User: The target is a DUF4913 domain-containing protein from Actinomycetes, possibly a single domain of it: MTNQLAHFEPFPEPPALILEYIAARSAEDSVVDGPAPWDLGALSPELIQPMPAWLDSVCRWLNRTYAWQPQDVIPPCWTKHEGLGYEIAALAFARTDAFADAGSVVIWHEQYDRFVARMNRVLGKAGDECRVGRHEDRPARFQLAAWPAQAPGGDEEPLLTERVEETAG

The starting design is a 69-residue minibinder: MAEKVKRLLREGFESGKVKDDVDANKLILEFVGDLSPQDYQAIFAFLEENYPEKLGESFETFKFQFEPQ

This is the structural model for those sequences.
């Protein structure tokens, strides 16, 4: 009765609505012509609605299963870091499909390892606060485009202080 | 391992080195690779029982991440 492997937690299953959507997109006579479910910014409000809870359960599963050191922990505020949201969605759907065969499983673990490295680059010093439940913004370094480049009547120069604040973290 | 973390948390609160739930979370996170789900459960219960006034939104967010389901 005691199996030494029985304690492993299963990977969280996607919401039923998402599984139905995937199946509908794959059907030969499909009339469903929509975006891939991992393309978060392209999803309809109906499809995106159950995604945060599922993807958060995936993050928690990853943290419980694979996190060995503080920097391995995916922060609870992952939705507020655009790059992480897309990467987490991709990783979650890839895990769902990759476990069809052993070769894909090995590759998925390599992708997960690289994801952890990229996560740390995205979070930088903000990760110290984000991981403990206190979100800290780290805007993209290229937010200079939101700066007034469209002020031809005004000869405004870029504000260097915005760049300094981004590096402070 | 839970007992070591509880002791460090108590010492931290008593000395003022751990001021709030964010500080407590940081201390716990340093042991992430050494803590079992049961250890997390015991540590969170300890904080809720002994330092409820120190626990805010950051603690609840952090706890949810590591509680066994």
């Amino acid at each position: 009765m005691t199996n030494q492997l029985a304690h492993f937690e299963p990977f969280p299953e996607p919401p039923a609505l998402i599984l139905e959507y995937i199946a509908a997109r794959s059907a030969e006579d499909s009339v469903v012509d929509g975006p891939a479910p991992w393309d978060l910014g392209a999803l309809s409000p109906e499809l995106i609605q159950p995604m945060p809870a599922w993807l958060d359960s995936v993050c928690r599963w990853l943290n419980r299963t694979y996190a060995w050191q503080p920097q391995d922990v995916i922060p609870p505020c992952w939705t507020k870091h655009e790059g992480l949201g897309y990467e987490i969605a991709a990783l979650a759907f890839a895990r769902t499909d990759a476990f069809a065969d052993a070769g894909s499983v090995v590759i998925w673990h390599e992708q997960y390892d690289r994801f952890v490295a990229r996560m740390n680059r995205v979070l930088g010093k903000a990760g110290d606060e984000c991981r403990v439940g206190r979100h800290e913004d780290r805007p993209a370094r290229f937010q200079l485009a939101a700066w007034p480049a469209q002020a031809p009547g005004g000869d405004e120069e870029p504000l260097l202080t915005e760049r300094v604040e981004e590096t402070a973290g | 391992m839970a007992e070591k973390v509880k002791r460090l948390l108590r010492e931290g609160f008593e000395s003022g080195k751990v001021k709030d739930d964010v500080d407590a979370n940081k201390l716990i996170l340093e042991f992430v690779g050494d803590l079992s789900p049961q250890d997390y459960q015991a540590i969170f219960a300890f904080l809720e029982e002994n330092y409820p006034e120190k626990l805010g939104e950051s603690f609840e967010t952090f706890k949810f991440q590591f509680e066994p389901q």

Where does it sit on the target?

Advisor: Binder helix 2 lies against the target's Trp68 to Val73 and Glu129 to Arg134 stretches, while helix 4 reaches target Arg60, Val73, Pro76, Val132 and Gly133. All structures and outcomes here are computed, not measured.

User: What does Asn25Ile/Ser58Leu do?

Advisor: Asn25 in helix 2 and Ser58 in helix 4 hydrogen-bond to the backbone of target Val132 and Gly133, respectively. The mutant is expected to hurt. It has no reliable docked arrangement, perhaps because hydrocarbon side chains cannot replace those bonds.

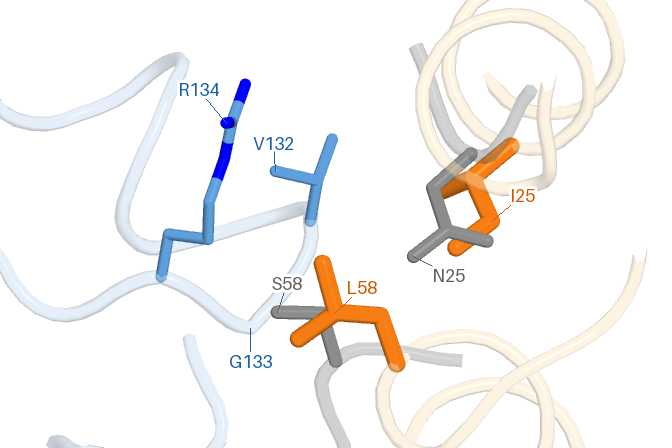
Asn25Ile/Ser58Leu near target Val132, Gly133 and Arg134, with old side chains gray, new ones orange and target residues blue. Dashes in these pictures mark polar contacts in a single prediction; some don't hold up in repeat predictions, and the text doesn't count them.

User: What about Ile28Thr/Thr61Ile?

Advisor: Ile28 in helix 2 has no lasting target contact, while Thr61 in helix 4 rests against target Pro76 and Gly133. This pair comes out ahead in the prediction and becomes the current lead. Thr28 stays off the interface and Ile61 keeps the same partners. Binder Leu29 gains contact with target Val132, and the backbone of binder Glu67 bonds to target Arg60. Isoleucine may suit the nonpolar proline ring better, though neither mutation is tested alone.

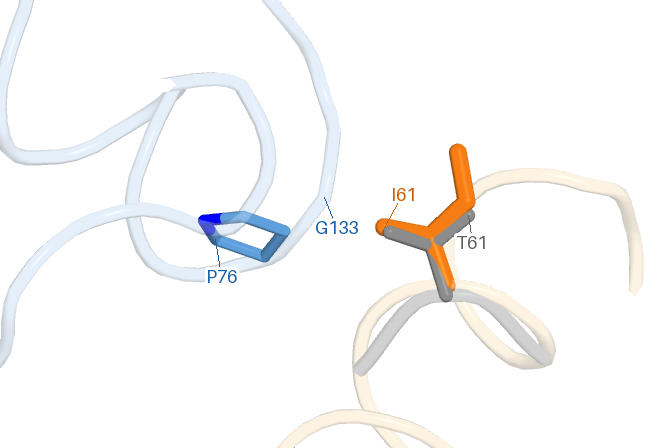
Thr61Ile beside target Pro76 and Gly133.

User: How does Leu29Phe/Ser58Asp fare?

Advisor: Leu29 in helix 2 nestles among target Pro70, Val73, Arg131 and Val132, and Ser58 bonds to target Gly133. The calculation strongly disfavors the mutant and cannot place it reliably. The ring may crowd its neighbors, and aspartate lacks serine's hydrogen-bond donor.

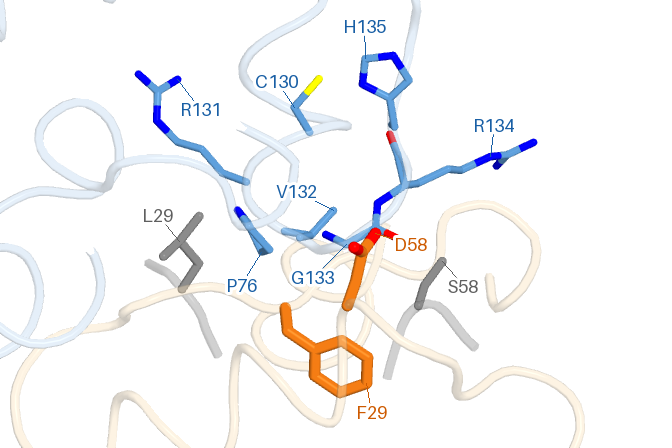
Leu29Phe/Ser58Asp overlaid on the earlier pose, near target Arg131, Val132 and Gly133.

User: And Glu30Lys/Ile61Gln?

Advisor: Glu30 in helix 2 grazes target Pro70, while Ile61 covers target Pro76 and Gly133. The change is computed to be unfavorable. Lys30 remains peripheral, Gln61 retains only target Pro76, and binder Glu67 loses its bond to target Arg60. A flexible polar side chain probably covers this patch less well.

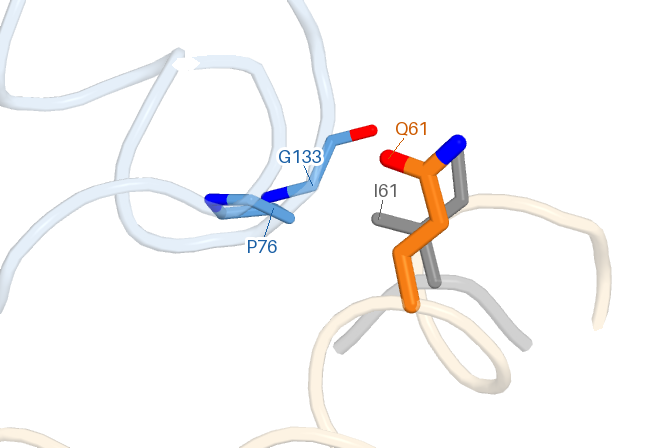
Ile61Gln with target Pro76 and Gly133.

User: What happens with Phe64Tyr/Gln65Asp?

Advisor: Both lie in helix 4. Phe64 leans on target Arg60 and bonds to it through its backbone; Gln65 touches target Pro76 and bonds to the backbone of target Ile74. The mutant comes out far behind in the prediction, with no dependable pose. Aspartate may be too short for that bond and may repel target Asp56.

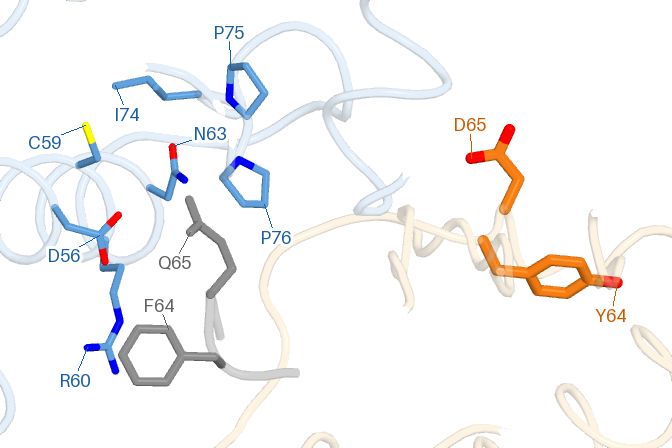
Phe64Tyr/Gln65Asp overlaid on the earlier pose, near target Asp56, Arg60 and Ile74.

User: How about Val22Trp/Gly33Ile?

Advisor: In helix 2, Val22 contacts target Arg134, and Gly33 only brushes target Trp68 in the current lead. These mutations are expected to hurt greatly. The binder's placement becomes uncertain, possibly because the added bulk holds the helix away from the target.

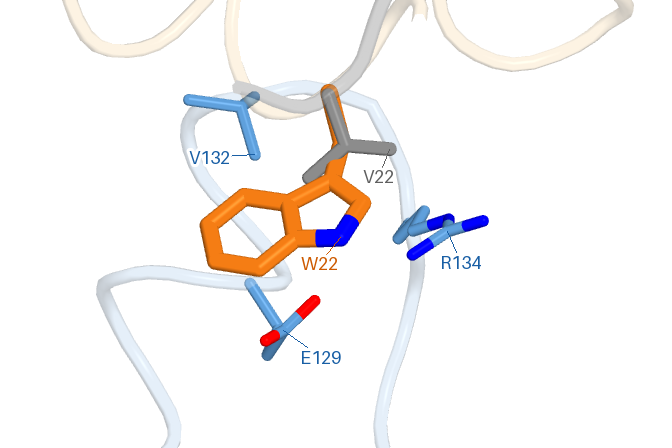
Val22Trp near target Glu129, Val132 and Arg134.

User: What does Phe62Trp/Phe64Ile give?

Advisor: Phe62 in helix 4 sits against target Val132, and Phe64 against target Arg60. The pair is computed to be highly unfavorable. No trustworthy complex emerges, so an oversized ring at position 62 is only one possible cause.

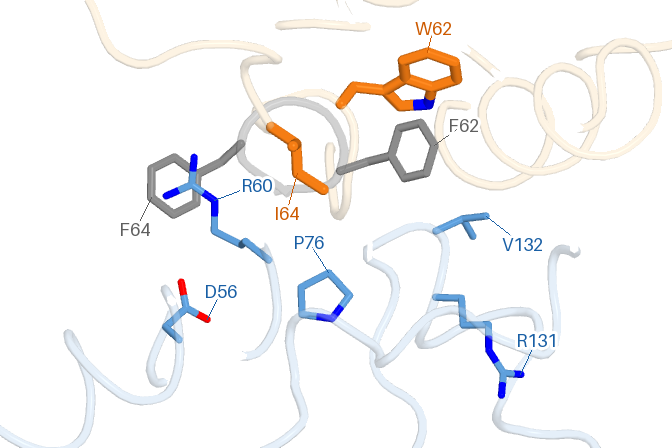
Phe62Trp/Phe64Ile overlaid on the earlier pose, near target Arg60, Pro76 and Val132.

User: And Asn25Phe/Phe64Tyr?

Advisor: Asn25 bonds to the backbone of target Val132, while Phe64 meets target Arg60. The calculation disfavors this mutant. Tyr64 touches and hydrogen-bonds to that arginine, but Phe25 contacts the valine without a bond. Binder Leu29 also loses target Val132, and binder Ser58 its bond to target Gly133. Asparagine may therefore help align this whole edge.

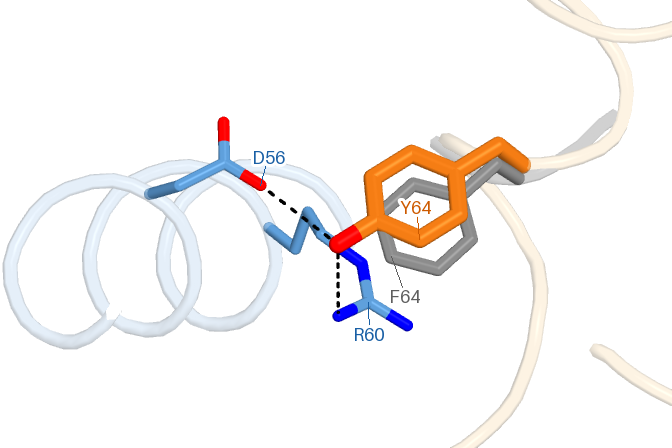
Phe64Tyr beside target Asp56 and Arg60.

User: What about Leu29Val/Phe62Trp?

Advisor: Both original residues touch target Val132, and Leu29 also reaches target Pro70, Val73 and Arg131. The mutant falls far behind in the prediction and has no clear docking position. Valine may underfill its space while tryptophan overfills, but their effects cannot be separated.

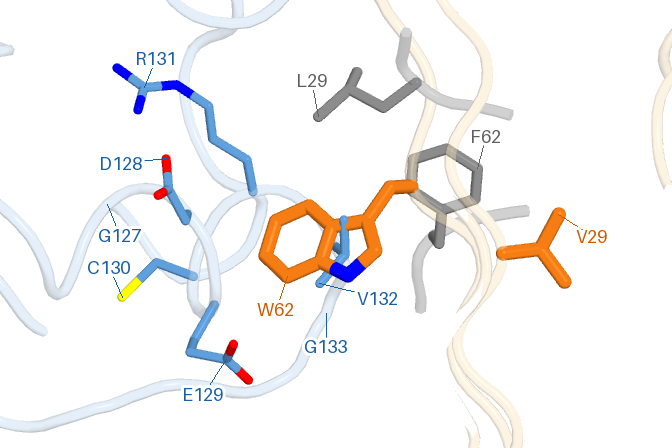
Leu29Val/Phe62Trp overlaid on the earlier pose, near target Asp128, Arg131 and Val132.

User: How does Phe64His/Gln65Trp fare?

Advisor: Phe64 rests on target Arg60, while Gln65 meets target Ile74 and Pro76. This mutant is strongly favored by the calculation and becomes the current lead. Trp65 keeps a hydrogen bond to the backbone of target Ile74 and fits against target Asp56, Cys59, Arg60, Pro75, Pro76 and Trp78. His64 retains only its backbone bond to target Arg60, and binder Leu29 loses target Val73. The indole plausibly fills a hollow while still donating a hydrogen bond, although histidine may contribute too.

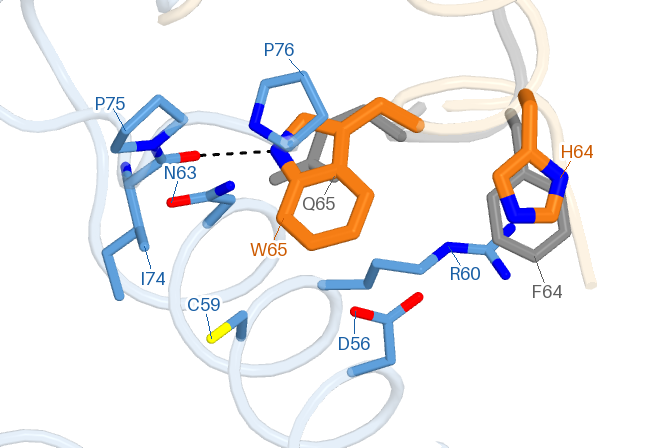
Phe64His/Gln65Trp among target Asp56, Cys59, Arg60, Ile74 and Pro76.

User: What does Asp20Pro/Lys26Leu do?

Advisor: Asp20 lies in a binder loop without steady target contact. Lys26 in helix 2 forms a salt bridge with target Glu129 and touches target Val132. The pair is expected to hurt substantially. Leu26 contacts target Asp128 and Val132 but cannot pair charges. Binder Leu29 regains target Val73, while binder Gly33 loses the backbone bond it makes to target Trp68 in the current lead. Both losses may matter, and Pro20, still off the interface, could strain its loop.

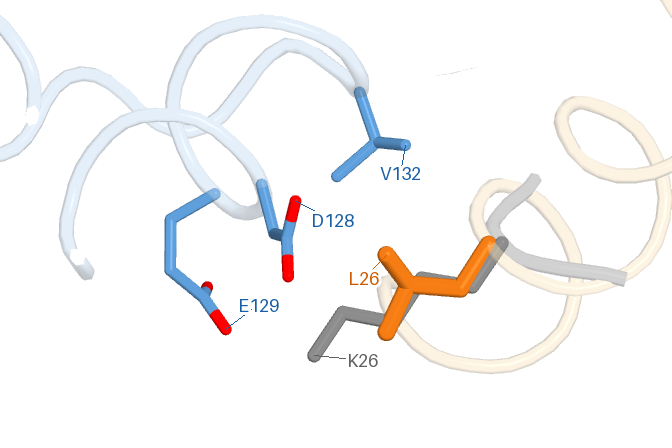
Lys26Leu near target Asp128, Glu129 and Val132.

User: And Leu29Glu/Gly33Phe?

Advisor: Leu29 touches target Pro70, Arg131 and Val132, and Gly33 pairs backbones with target Trp68. The calculation heavily disfavors the mutant, leaving its pose unresolved. Burying a charge and putting a ring where backbones meet could each be costly.

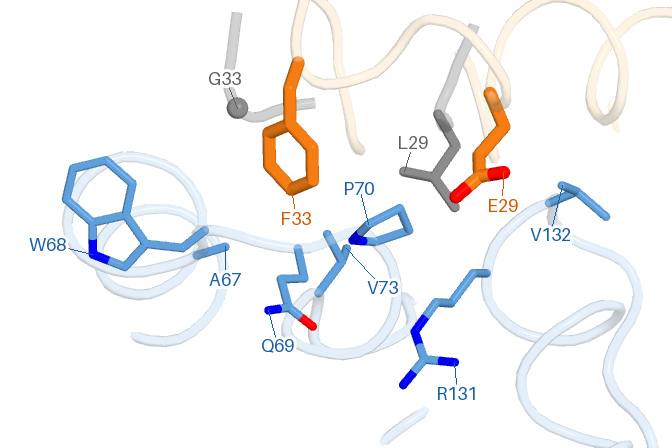
Leu29Glu/Gly33Phe with target Trp68, Pro70, Arg131 and Val132.

User: What about Phe62Pro/Glu67Asp?

Advisor: Phe62 contacts target Val132, and Glu67, in the binder's tail, bonds through its backbone to target Arg60. This change is computed to be very unfavorable, with no credible placement. Proline removes the aromatic surface and probably disturbs helix 4.

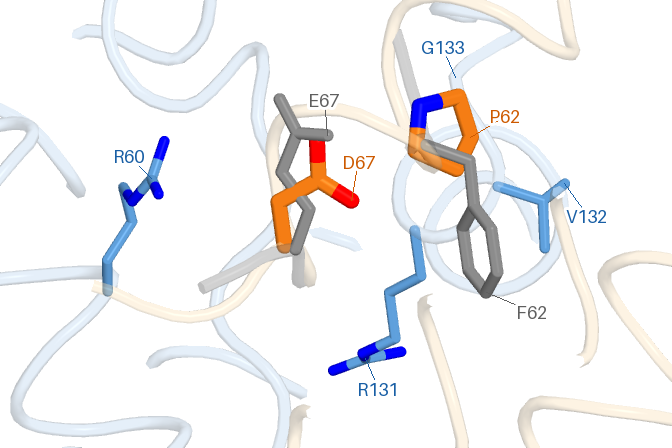
Phe62Pro/Glu67Asp near target Arg60 and Val132.

User: How about Leu29Trp/Glu30Ile?

Advisor: Leu29 sits among target Pro70, Arg131 and Val132, and Glu30 skims that proline. The mutant comes out behind in the prediction. Trp29 keeps those partners, adds target Asp128 and bonds to the backbone of target Pro70, while Ile30 stays marginal. The contacts do not explain the setback.

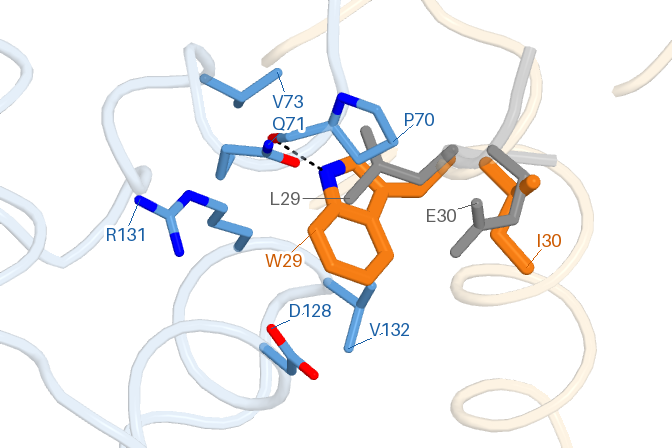
Leu29Trp/Glu30Ile beside target Pro70, Asp128, Arg131 and Val132.

User: What happens with His64Tyr/Gln69Arg?

Advisor: The backbone of His64 bonds to target Arg60, which Gln69 in the binder's tail also touches. The prediction is essentially unchanged, so the current lead stays. Tyr64 keeps the backbone bond and adds a hydrogen bond to target Asp56, while Arg69 hardly reaches target Arg60, perhaps through charge repulsion. Gain and loss may cancel.

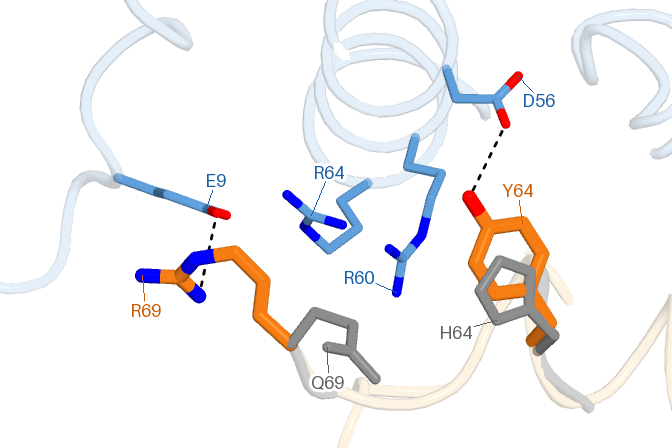
His64Tyr/Gln69Arg near target Asp56, Arg60 and Arg64.

User: And Leu29Phe/Ile61Arg?

Advisor: Leu29 meets target Pro70, Arg131 and Val132; Ile61 meets target Pro76 and Gly133. The pair is expected to hurt considerably. Arg61 bonds to the backbone of target Gly133 but leaves target Pro76. Phe29 adds target Val73, yet binder Val32 loses target Gln69, and binder Gly33 its bond to target Trp68. The ring may lever helix 2 away from that target loop.

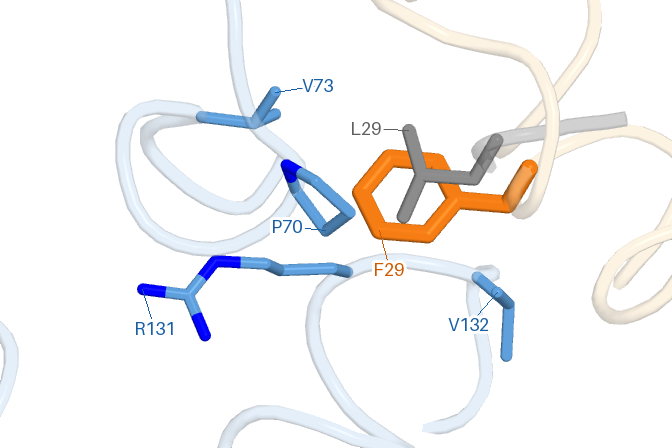
Leu29Phe among target Pro70, Val73, Arg131 and Val132.

User: What does Lys26Asn/Ile61Val give?

Advisor: Lys26 pairs with target Glu129 and touches target Val132, while Ile61 covers target Pro76 and Gly133. The calculation disfavors this mutant. Val61 keeps both partners, but Asn26 retains only target Val132, making the missing salt bridge a likely cause.

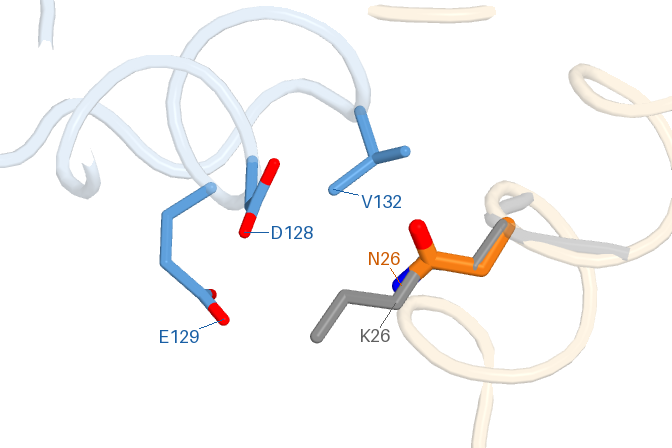
Lys26Asn beside target Asp128, Glu129 and Val132.

User: How does Leu29Phe/Glu30Phe fare?

Advisor: Leu29 lies against target Pro70, Arg131 and Val132, with Glu30 just brushing the proline. The mutant comes out far behind in the prediction. Phe30 finds no steady partner. Phe29 again adds target Val73, but binder Phe66 loses it, and binder Val32 and Gly33 lose target Gln69 and Trp68, respectively. The recurring loop losses suggest that phenylalanine gains its contact at its neighbors' expense.

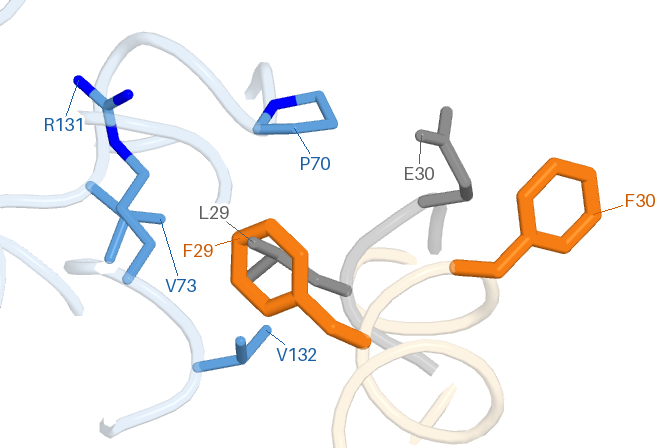
Leu29Phe/Glu30Phe near target Pro70, Val73, Arg131 and Val132.

User: Which design is best overall?

Advisor: The one carrying Ile28Thr/Thr61Ile/Phe64His/Gln65Trp, which comes out far ahead of the start in the prediction and has a confidently modelled interface: MAEKVKRLLREGFESGKVKDDVDANKLTLEFVGDLSPQDYQAIFAFLEENYPEKLGESFEIFKHWFEPQ

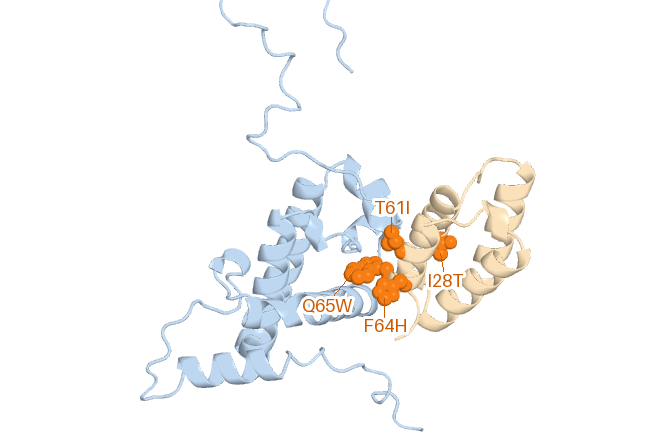
The whole final complex, with the target pale blue, the binder pale orange and side chains that differ from the start as orange spheres.

User: What does this target want from a binder?

Advisor: Because the mutations come in pairs, preferences at single positions are inferences. On helix 4, the predictions favor tryptophan at 65, spanning target Asp56, Cys59, Arg60, Pro75, Pro76 and Trp78 while bonding to target Ile74. They also favor nonpolar Ile61 against target Pro76, Phe62 against target Val132 and the small donor Ser58 at target Gly133. Position 64 appears to accept histidine or tyrosine, with its backbone holding target Arg60.

On helix 2, they favor Asn25 bonding to target Val132, a positive Lys26 facing target Glu129, a medium-sized Leu29 and a glycine at 33 that lets the backbone approach target Trp68. They disfavor aromatic, shorter or charged replacements at 29, bulk at 33, aspartate at 58 or 65, and proline or tryptophan at 62. Extra contact is not expected to help when it costs the salt bridge or the bonds to the target's backbone.